# Designing a minibinder against a carboxymuconolactone decarboxylase family protein

The target is a carboxymuconolactone decarboxylase family protein from *Bosea caraganae*, possibly a single domain of it. The binding site spans several helices and adjoining loops, and mixes hydrophobic and charged residues.

Target sequence: MKDIPVPDDASAPIATPSDLTDIYRLLLGHVPEHIERRWATEARLGRENTGKAIELLRRQCIAENPLGLKVQQIVQFGQLLALLREPEATRHAIAALRAGASFSDLAGAAESGLIVAGMQAYSLGLRIIDKLAAEADAASEAGRPAA

Starting binder, 71 residues: SLVENLNSLFASKVFSPEQDGARQDLALYITGKDKTFDLQKYFEKHGLTKEQRASIKAFLFFNPKEIEANQ

A model of the two together, with the target as the first chain:
């Protein structure tokens, strides 16, 4: 894996924020629109080095996390439940599933949220799990006929 | 590719080492090389657990942009 140099290393090439999108695409299948808008704003304001630094940090903390990608996304799901951030928690539940987590793993993260942040975090986690499982079941019946 | 990296990561976490056949059959479907794939028959052929089946359904049906691009 090619290492991305820190922005103030004068002897190394500086990657654009778009060069660092592989984690979004790996986990989510696309770059979220709000991330693309943020990069555009940073570029317009001459602040693209902030965006590069953020994406390098995300690579280190997410892709290169000692827990491994699956467990890191499960942890992030649980943290977002504790913050009651439903859209973000849903995205990271999907990312965890795509990285090989089971729905049982996600239930475990919701249980950790129960201990830390109470019933609202737990109920949110179970609702997300039920919604995603139901959506996957429905899509498997409708979207992949034996054709 | 990105799709191939995700498939490899998923497979490494969901299938045991003894389930190479299940891994290979799923990969043929995902890459569009098996047009006759039937998900229920696949589950029964390989004796996949309820939890494995749920994980595979979730994997197949979340990230539709990348999956649609291959099919």
């Amino acid at each position: 894996m090619k290492d991305i140099p820190v922005p103030d290393d004068a002897s190394a090439p500086i990657a654009t924020p778009s060069d660092l999108t592989d984690i979004y695409r790996l986990l989510l299948g696309h770059v979220p629109e709000h991330i693309e808008r943020r990069w555009a704003t940073e570029a317009r304001l001459g602040r693209e080095n902030t965006g590069k630094a953020i994406e390098l940090l995300r690579r280190q903390c997410i892709a290169e996390n000692p827990l491994g990608l699956k467990v890191q996304q499960i942890v992030q799901f649980g943290q977002l439940l504790a913050l009651l951030r439903e859209p973000e928690a849903t995205r990271h539940a999907i990312a965890a599933l795509r990285a090989g987590a089971s729905f049982s793993d996600l239930a475990g993260a919701a249980e950790s949220g129960l201990i830390v942040a109470g019933m609202q975090a737990y109920s949110l986690g179970l609702r997300i799990i039920d919604k995603l499982a139901a959506e996957a079941d429905a899509a498997s019946e409708a979207g992949r006929p034996a054709a | 590719s990105l799709v191939e990296n995700l498939n490899s990561l998923f497979a490494s976490k969901v299938f045991s080492p003894e389930q190479d056949g299940a891994r290979q059959d799923l990969a043929l479907y995902i890459t569009g090389k098996d047009k006759t794939f039937d998900l229920q028959k696949y589950f029964e052929k390989h004796g996949l657990t309820k939890e494995q089946r749920a994980s595979i359904k979730a994997f197949l049906f979340f990230n539709p942009k990348e999956i649609e691009a291959n099919q």

All structures and outcomes here come from a structure prediction model, and none is measured. Each variant is compared with the baseline, the best design so far, whose helices 1 and 4 initially make most of the contact.

## Helix 4, the loops and the start of helix 1

The first variant changes F to N at position 59, in helix 4, and ranks lower. F59 only grazes target R98, yet with asparagine the model finds no reliable placement for the binder. The ring may support the binder's own fold.

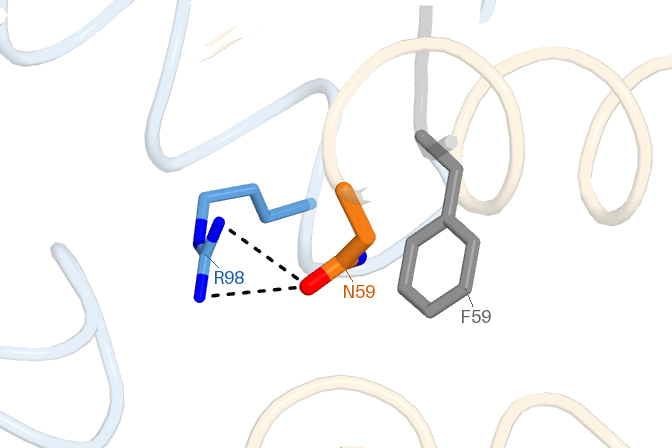
F to N at position 59 near target R98, with the old side chain gray, the new one orange and target residues blue. Dashes in these pictures mark polar contacts in a single prediction; the description keeps to bonds found in a majority of the models.

With K to F at loop position 35, predicted affinity is lower. K35 has no lasting contact with the target, so the contacts do not explain why the binding mode becomes uncertain.

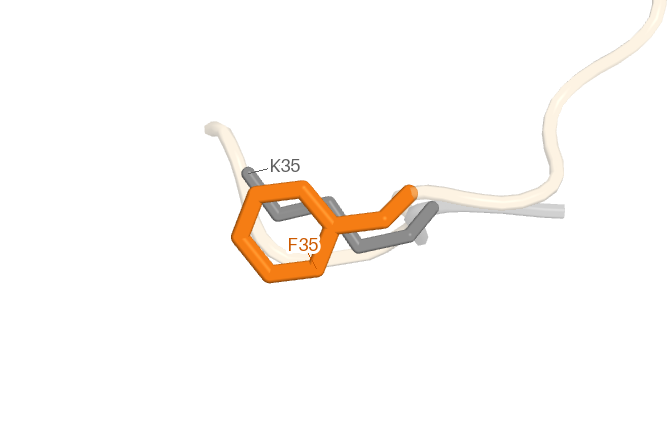
K to F at position 35, with no target residue close enough to draw.

Combining L to W at position 2 with N to F at position 63 is expected to reduce affinity. L2, in helix 1, rests against target R25, and N63, in helix 4, against target R98. The variant has no dependable pose. Either ring could crowd its neighbors, and phenylalanine also lacks asparagine's polar amide.

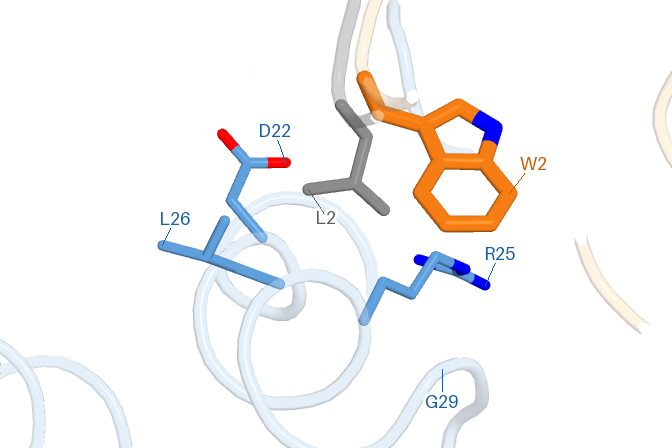
L to W at position 2, with target D22, R25, L26 and G29.

Changing K to R at loop position 13 and A to I at position 58, in helix 4, leaves predicted affinity about the same. R13 gives up the lysine's contacts with target K70 and G100, while I58 keeps target F103 but loses L97. The binder shifts: its L6 and L9 leave target L26, R98 and L69, and its N5 reaches target R98 and A99. Gains and losses may cancel, and the starting design remains the baseline.

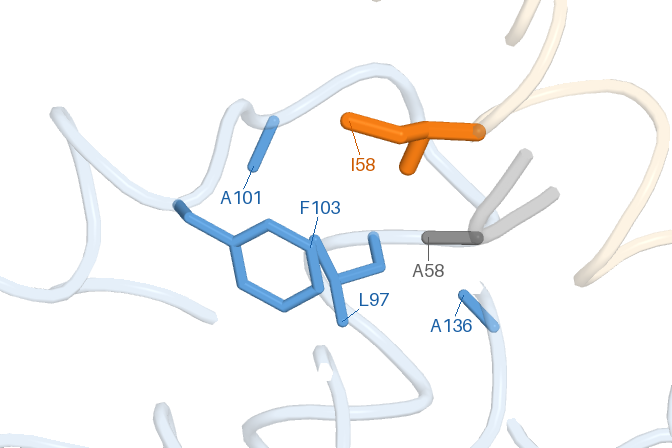
A to I at position 58, with target L97, A101, F103 and A136.

## The face toward target R98 and its neighboring helix

A variant with L to Y at position 6 and F to G at position 62 comes out behind in the prediction. In the baseline, L6 of helix 1 touches target L26 and R98, and F62 of helix 4 lies against target I94, L132 and E135. No clear pose remains. Glycine removes the ring and favors helices poorly, although the bulkier tyrosine may share responsibility.

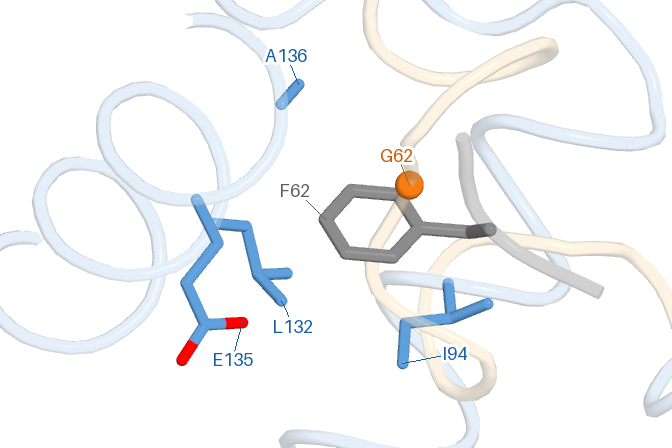
F to G at position 62, laid onto the earlier pose, with target I94, L132, E135 and A136.

Computed binding goes down with V to I at loop position 14 and K to P at position 57. V14 touches target G100, and K57 forms a salt bridge with target D137. The model cannot place this variant with confidence. Proline cannot make that bridge and may distort helix 4, but the changes are not tested separately.

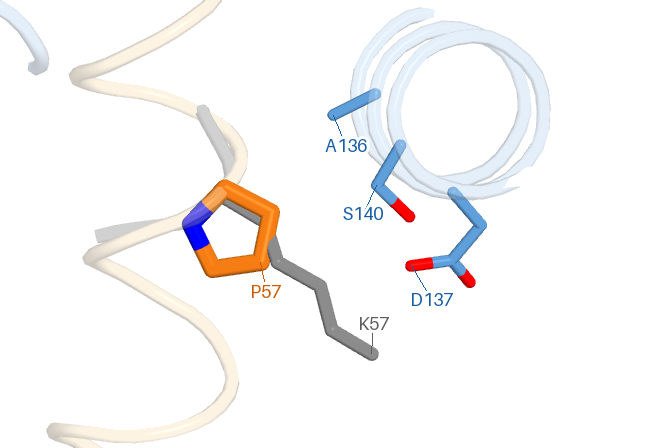
K to P at position 57, laid onto the earlier pose, with target A136, D137 and S140.

Next come F to V at position 61 and F to Q at position 62, which together rank lower. Binder F61 covers target A139 and S140, next to the patch under F62. Replacing both rings with a short side chain and a polar one plausibly removes too much hydrophobic surface, and the pose becomes uncertain.

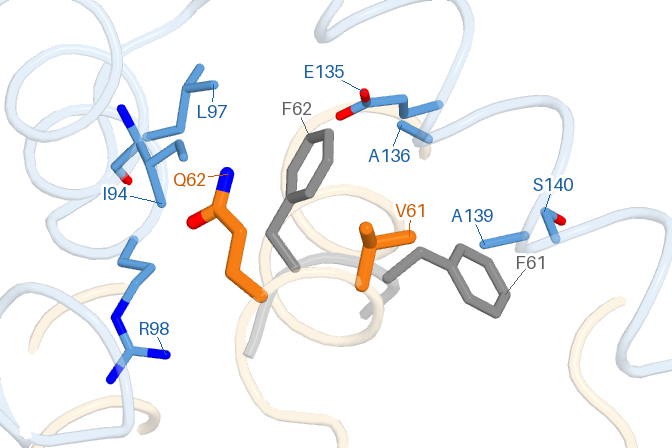
F to Q at position 62 and F to V at position 61, with target I94, L97, R98, E135, A136, A139 and S140.

## Helix 1 and the middle of helix 4

S to A at position 8, in helix 1, is expected to enhance affinity greatly. S8 has no steady target contact, whereas the backbone of A8 hydrogen-bonds to target K70. The binder shifts, so that its N5 bonds to the backbone of target R98 and touches A99, and its L9 moves from target L69 to G100. Binder L6 leaves target L26 and R98. Alanine favors helices and may steady helix 1 in this arrangement. This variant becomes the baseline.

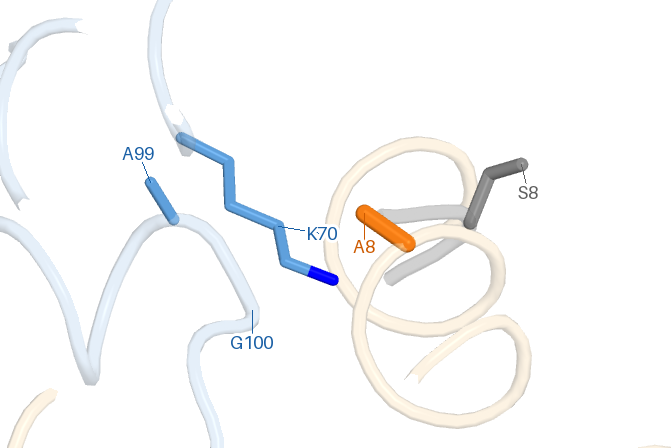
S to A at position 8, with the old binder laid onto the new pose and target K70, A99 and G100 drawn.

S to N at position 55 with F to L at position 61 makes little difference to computed binding. Like serine, N55 in helix 4 touches target S102 and bonds to the backbone of target F103. L61 covers target E135, A136 and A139 as the ring does in the baseline, and binder K57 additionally reaches A136. Both replacements appear to do the old jobs, and neither is carried forward here.

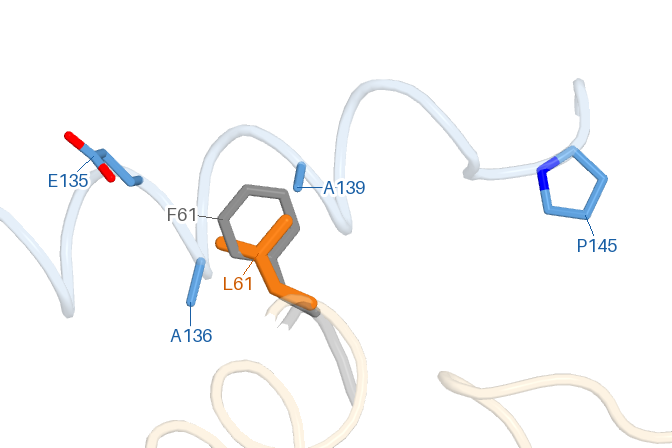
F to L at position 61, with target E135, A136, A139 and P145.

Predicted affinity is far lower with E to F at position 51 and A to K at position 58, both in helix 4. In the baseline, E51 hydrogen-bonds to target S104, and A58 sits against target L97 and F103. No trustworthy pose emerges. Phenylalanine cannot make that bond, and lysine brings a charge to a hydrophobic patch, so either could be responsible.

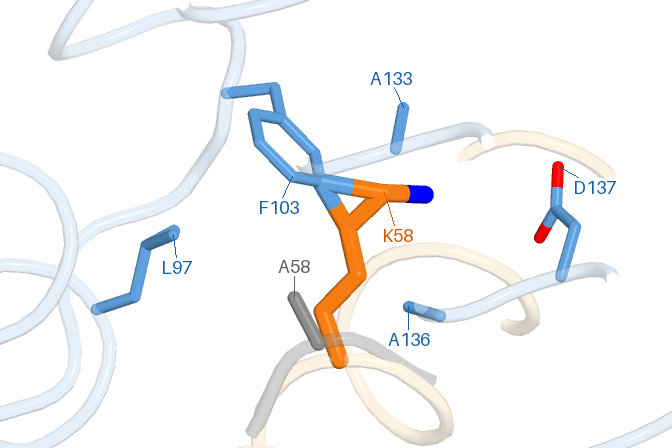
A to K at position 58, with target L97, F103, A133, A136 and D137.

N to R at position 5, in helix 1, ranks about level with the baseline and is not kept. The hydrogen bond moves from the backbone of target R98 to that of target L26, and contact with A99 persists. Binder F61 and P64 also reach target A146. Any benefit may be offset by repulsion between the new arginine and target R98.

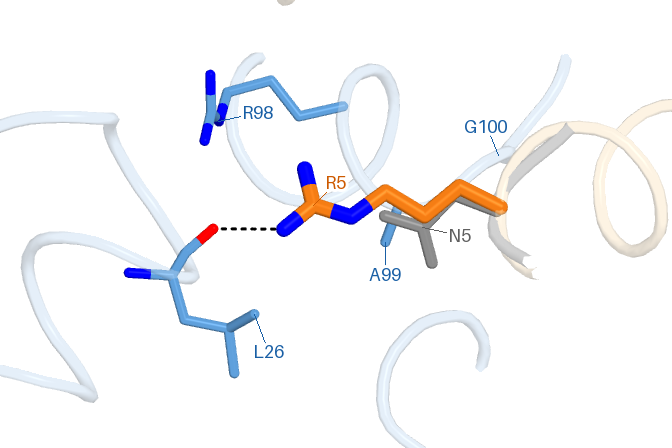
N to R at position 5, with target L26, R98, A99 and G100.

## The end of helix 4 and the loop after helix 1

With E to D at position 66, computed binding goes down sharply. E66, in helix 4, forms a salt bridge with target R98. Aspartate has the same charge but is one methylene shorter, and makes no stable contact. Helix 1 also slips back to its starting contacts, losing those made by N5 and A8. The bridge therefore seems to help hold the whole pose.

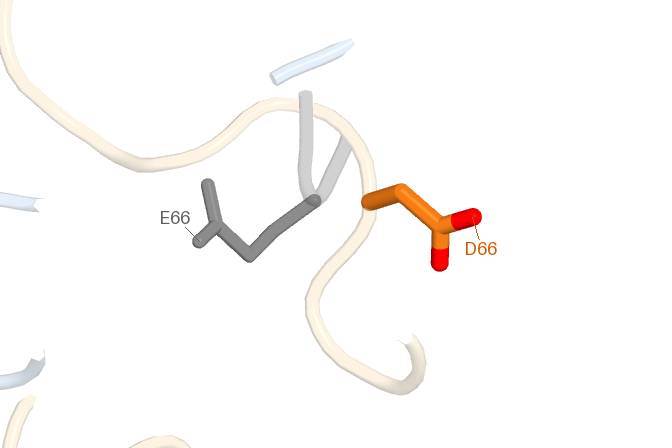
E to D at position 66, with the old binder laid onto the new pose and no target residue close enough to draw.

Changing F to V at both positions 61 and 62 comes out far behind in the prediction. In this baseline, binder F61 covers target E135, A136 and A139, while F62 lies against target I94, L97, R98 and L132. The valine pair has no well-defined pose. Valine is hydrophobic, but it is probably too short to fill this space and is less suited to a helix.

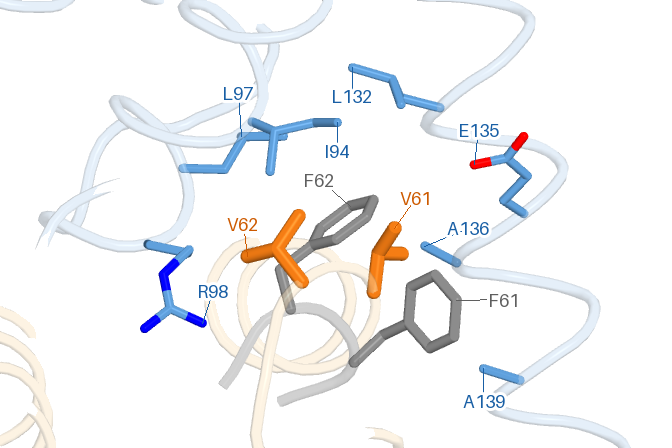
F to V at positions 62 and 61, with target I94, L97, R98, L132, E135, A136 and A139.

F to K at position 61 leaves predicted affinity essentially unchanged, and the baseline stands. Lysine loses target E135 but still lies along A136 and A139, presumably using its hydrocarbon stem. Binder E51 gains a bond to the backbone of target S104, and binder K57 touches A136. Position 61 apparently does not require a ring.

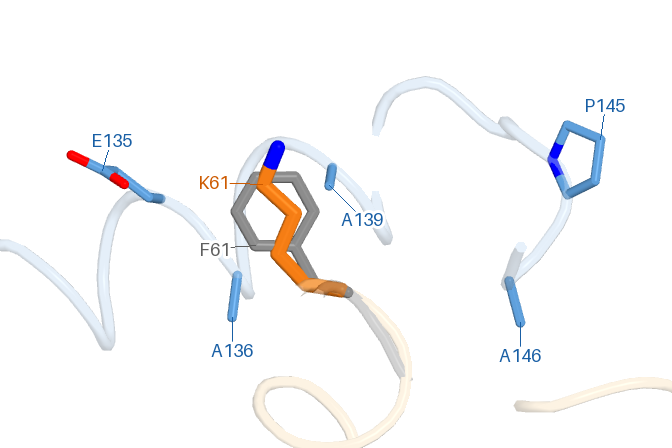
F to K at position 61, with target E135, A136, A139, P145 and A146.

S to K at loop position 12 ranks much lower. The serine hydrogen-bonds to target K70 and D105, whereas lysine merely brushes K70. A new bond from binder E51 to the backbone of target S104 does not compensate. The likely costs are the lost serine bonds and a positive charge beside K70.

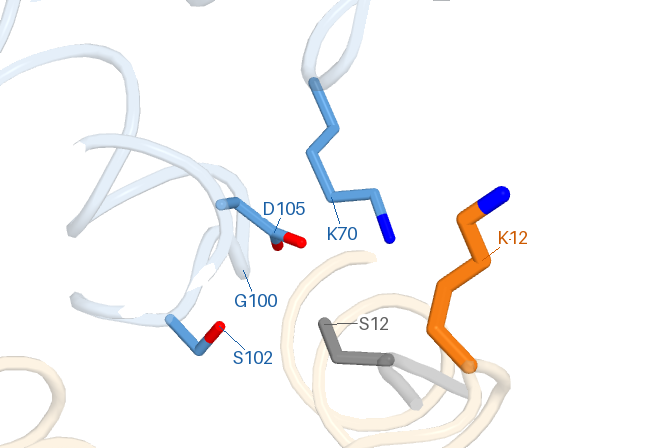
S to K at position 12, with target K70, G100, S102 and D105.

S to N at position 55 with P to E at position 64 comes out ahead in the prediction. N55 again preserves the serine's contacts with target S102 and F103. P64, in helix 4, hardly reaches target P145, but E64 lies against it and forms a salt bridge with target R144. Binder L60 also gains P145, while A58 loses target L97. The bridge and the removal of a helical proline are plausible causes, though this change is never tested alone. Both changes are carried forward.

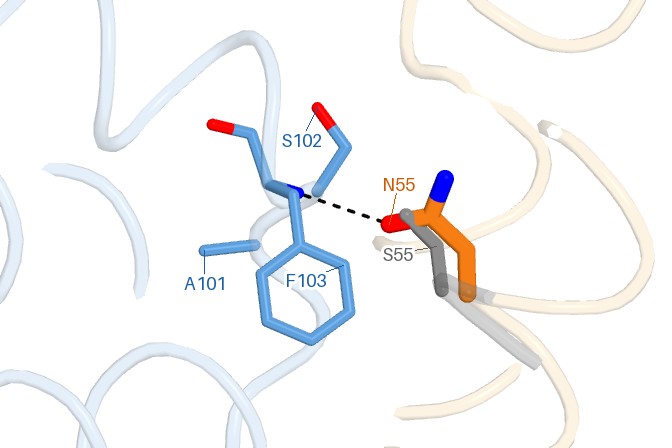
S to N at position 55, with target A101, S102 and F103.

## The whole interface

The best design carries S to A at position 8, S to N at position 55 and P to E at position 64. It ranks far higher than the start, and its interface is predicted with confidence.

Final binder: SLVENLNALFASKVFSPEQDGARQDLALYITGKDKTFDLQKYFEKHGLTKEQRANIKAFLFFNEKEIEANQ

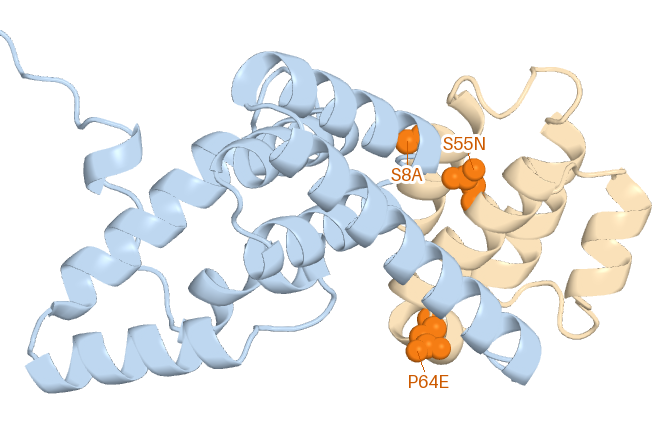
The final complex, with the target pale blue, the binder pale orange and the side chains that differ from the start as orange spheres.

The predictions favor a binder that surrounds target R98, with hydrogen bonds from N5, N63 and the backbone of F62, and a salt bridge from E66, where aspartate seems too short. They also favor opposite charges at binder E64 for target R144 and at K57 for target D137, though neither pairing is tested alone.

In helix 1, alanine is preferred to serine at position 8, with L9 against target G100. The following loop favors serine over lysine at position 12.

In helix 4, the favored design keeps a large hydrophobic ring at position 62 against target I94, L97 and L132, although every replacement there comes with another change. Position 61 accepts phenylalanine, leucine or lysine, position 58 accepts alanine or perhaps isoleucine, and position 55 accepts serine or asparagine. The predictions argue against shrinking positions 61 and 62 together and, less directly, against lysine at 58 or proline at 57. They also favor keeping binder F59 and K35, despite how little either touches the target.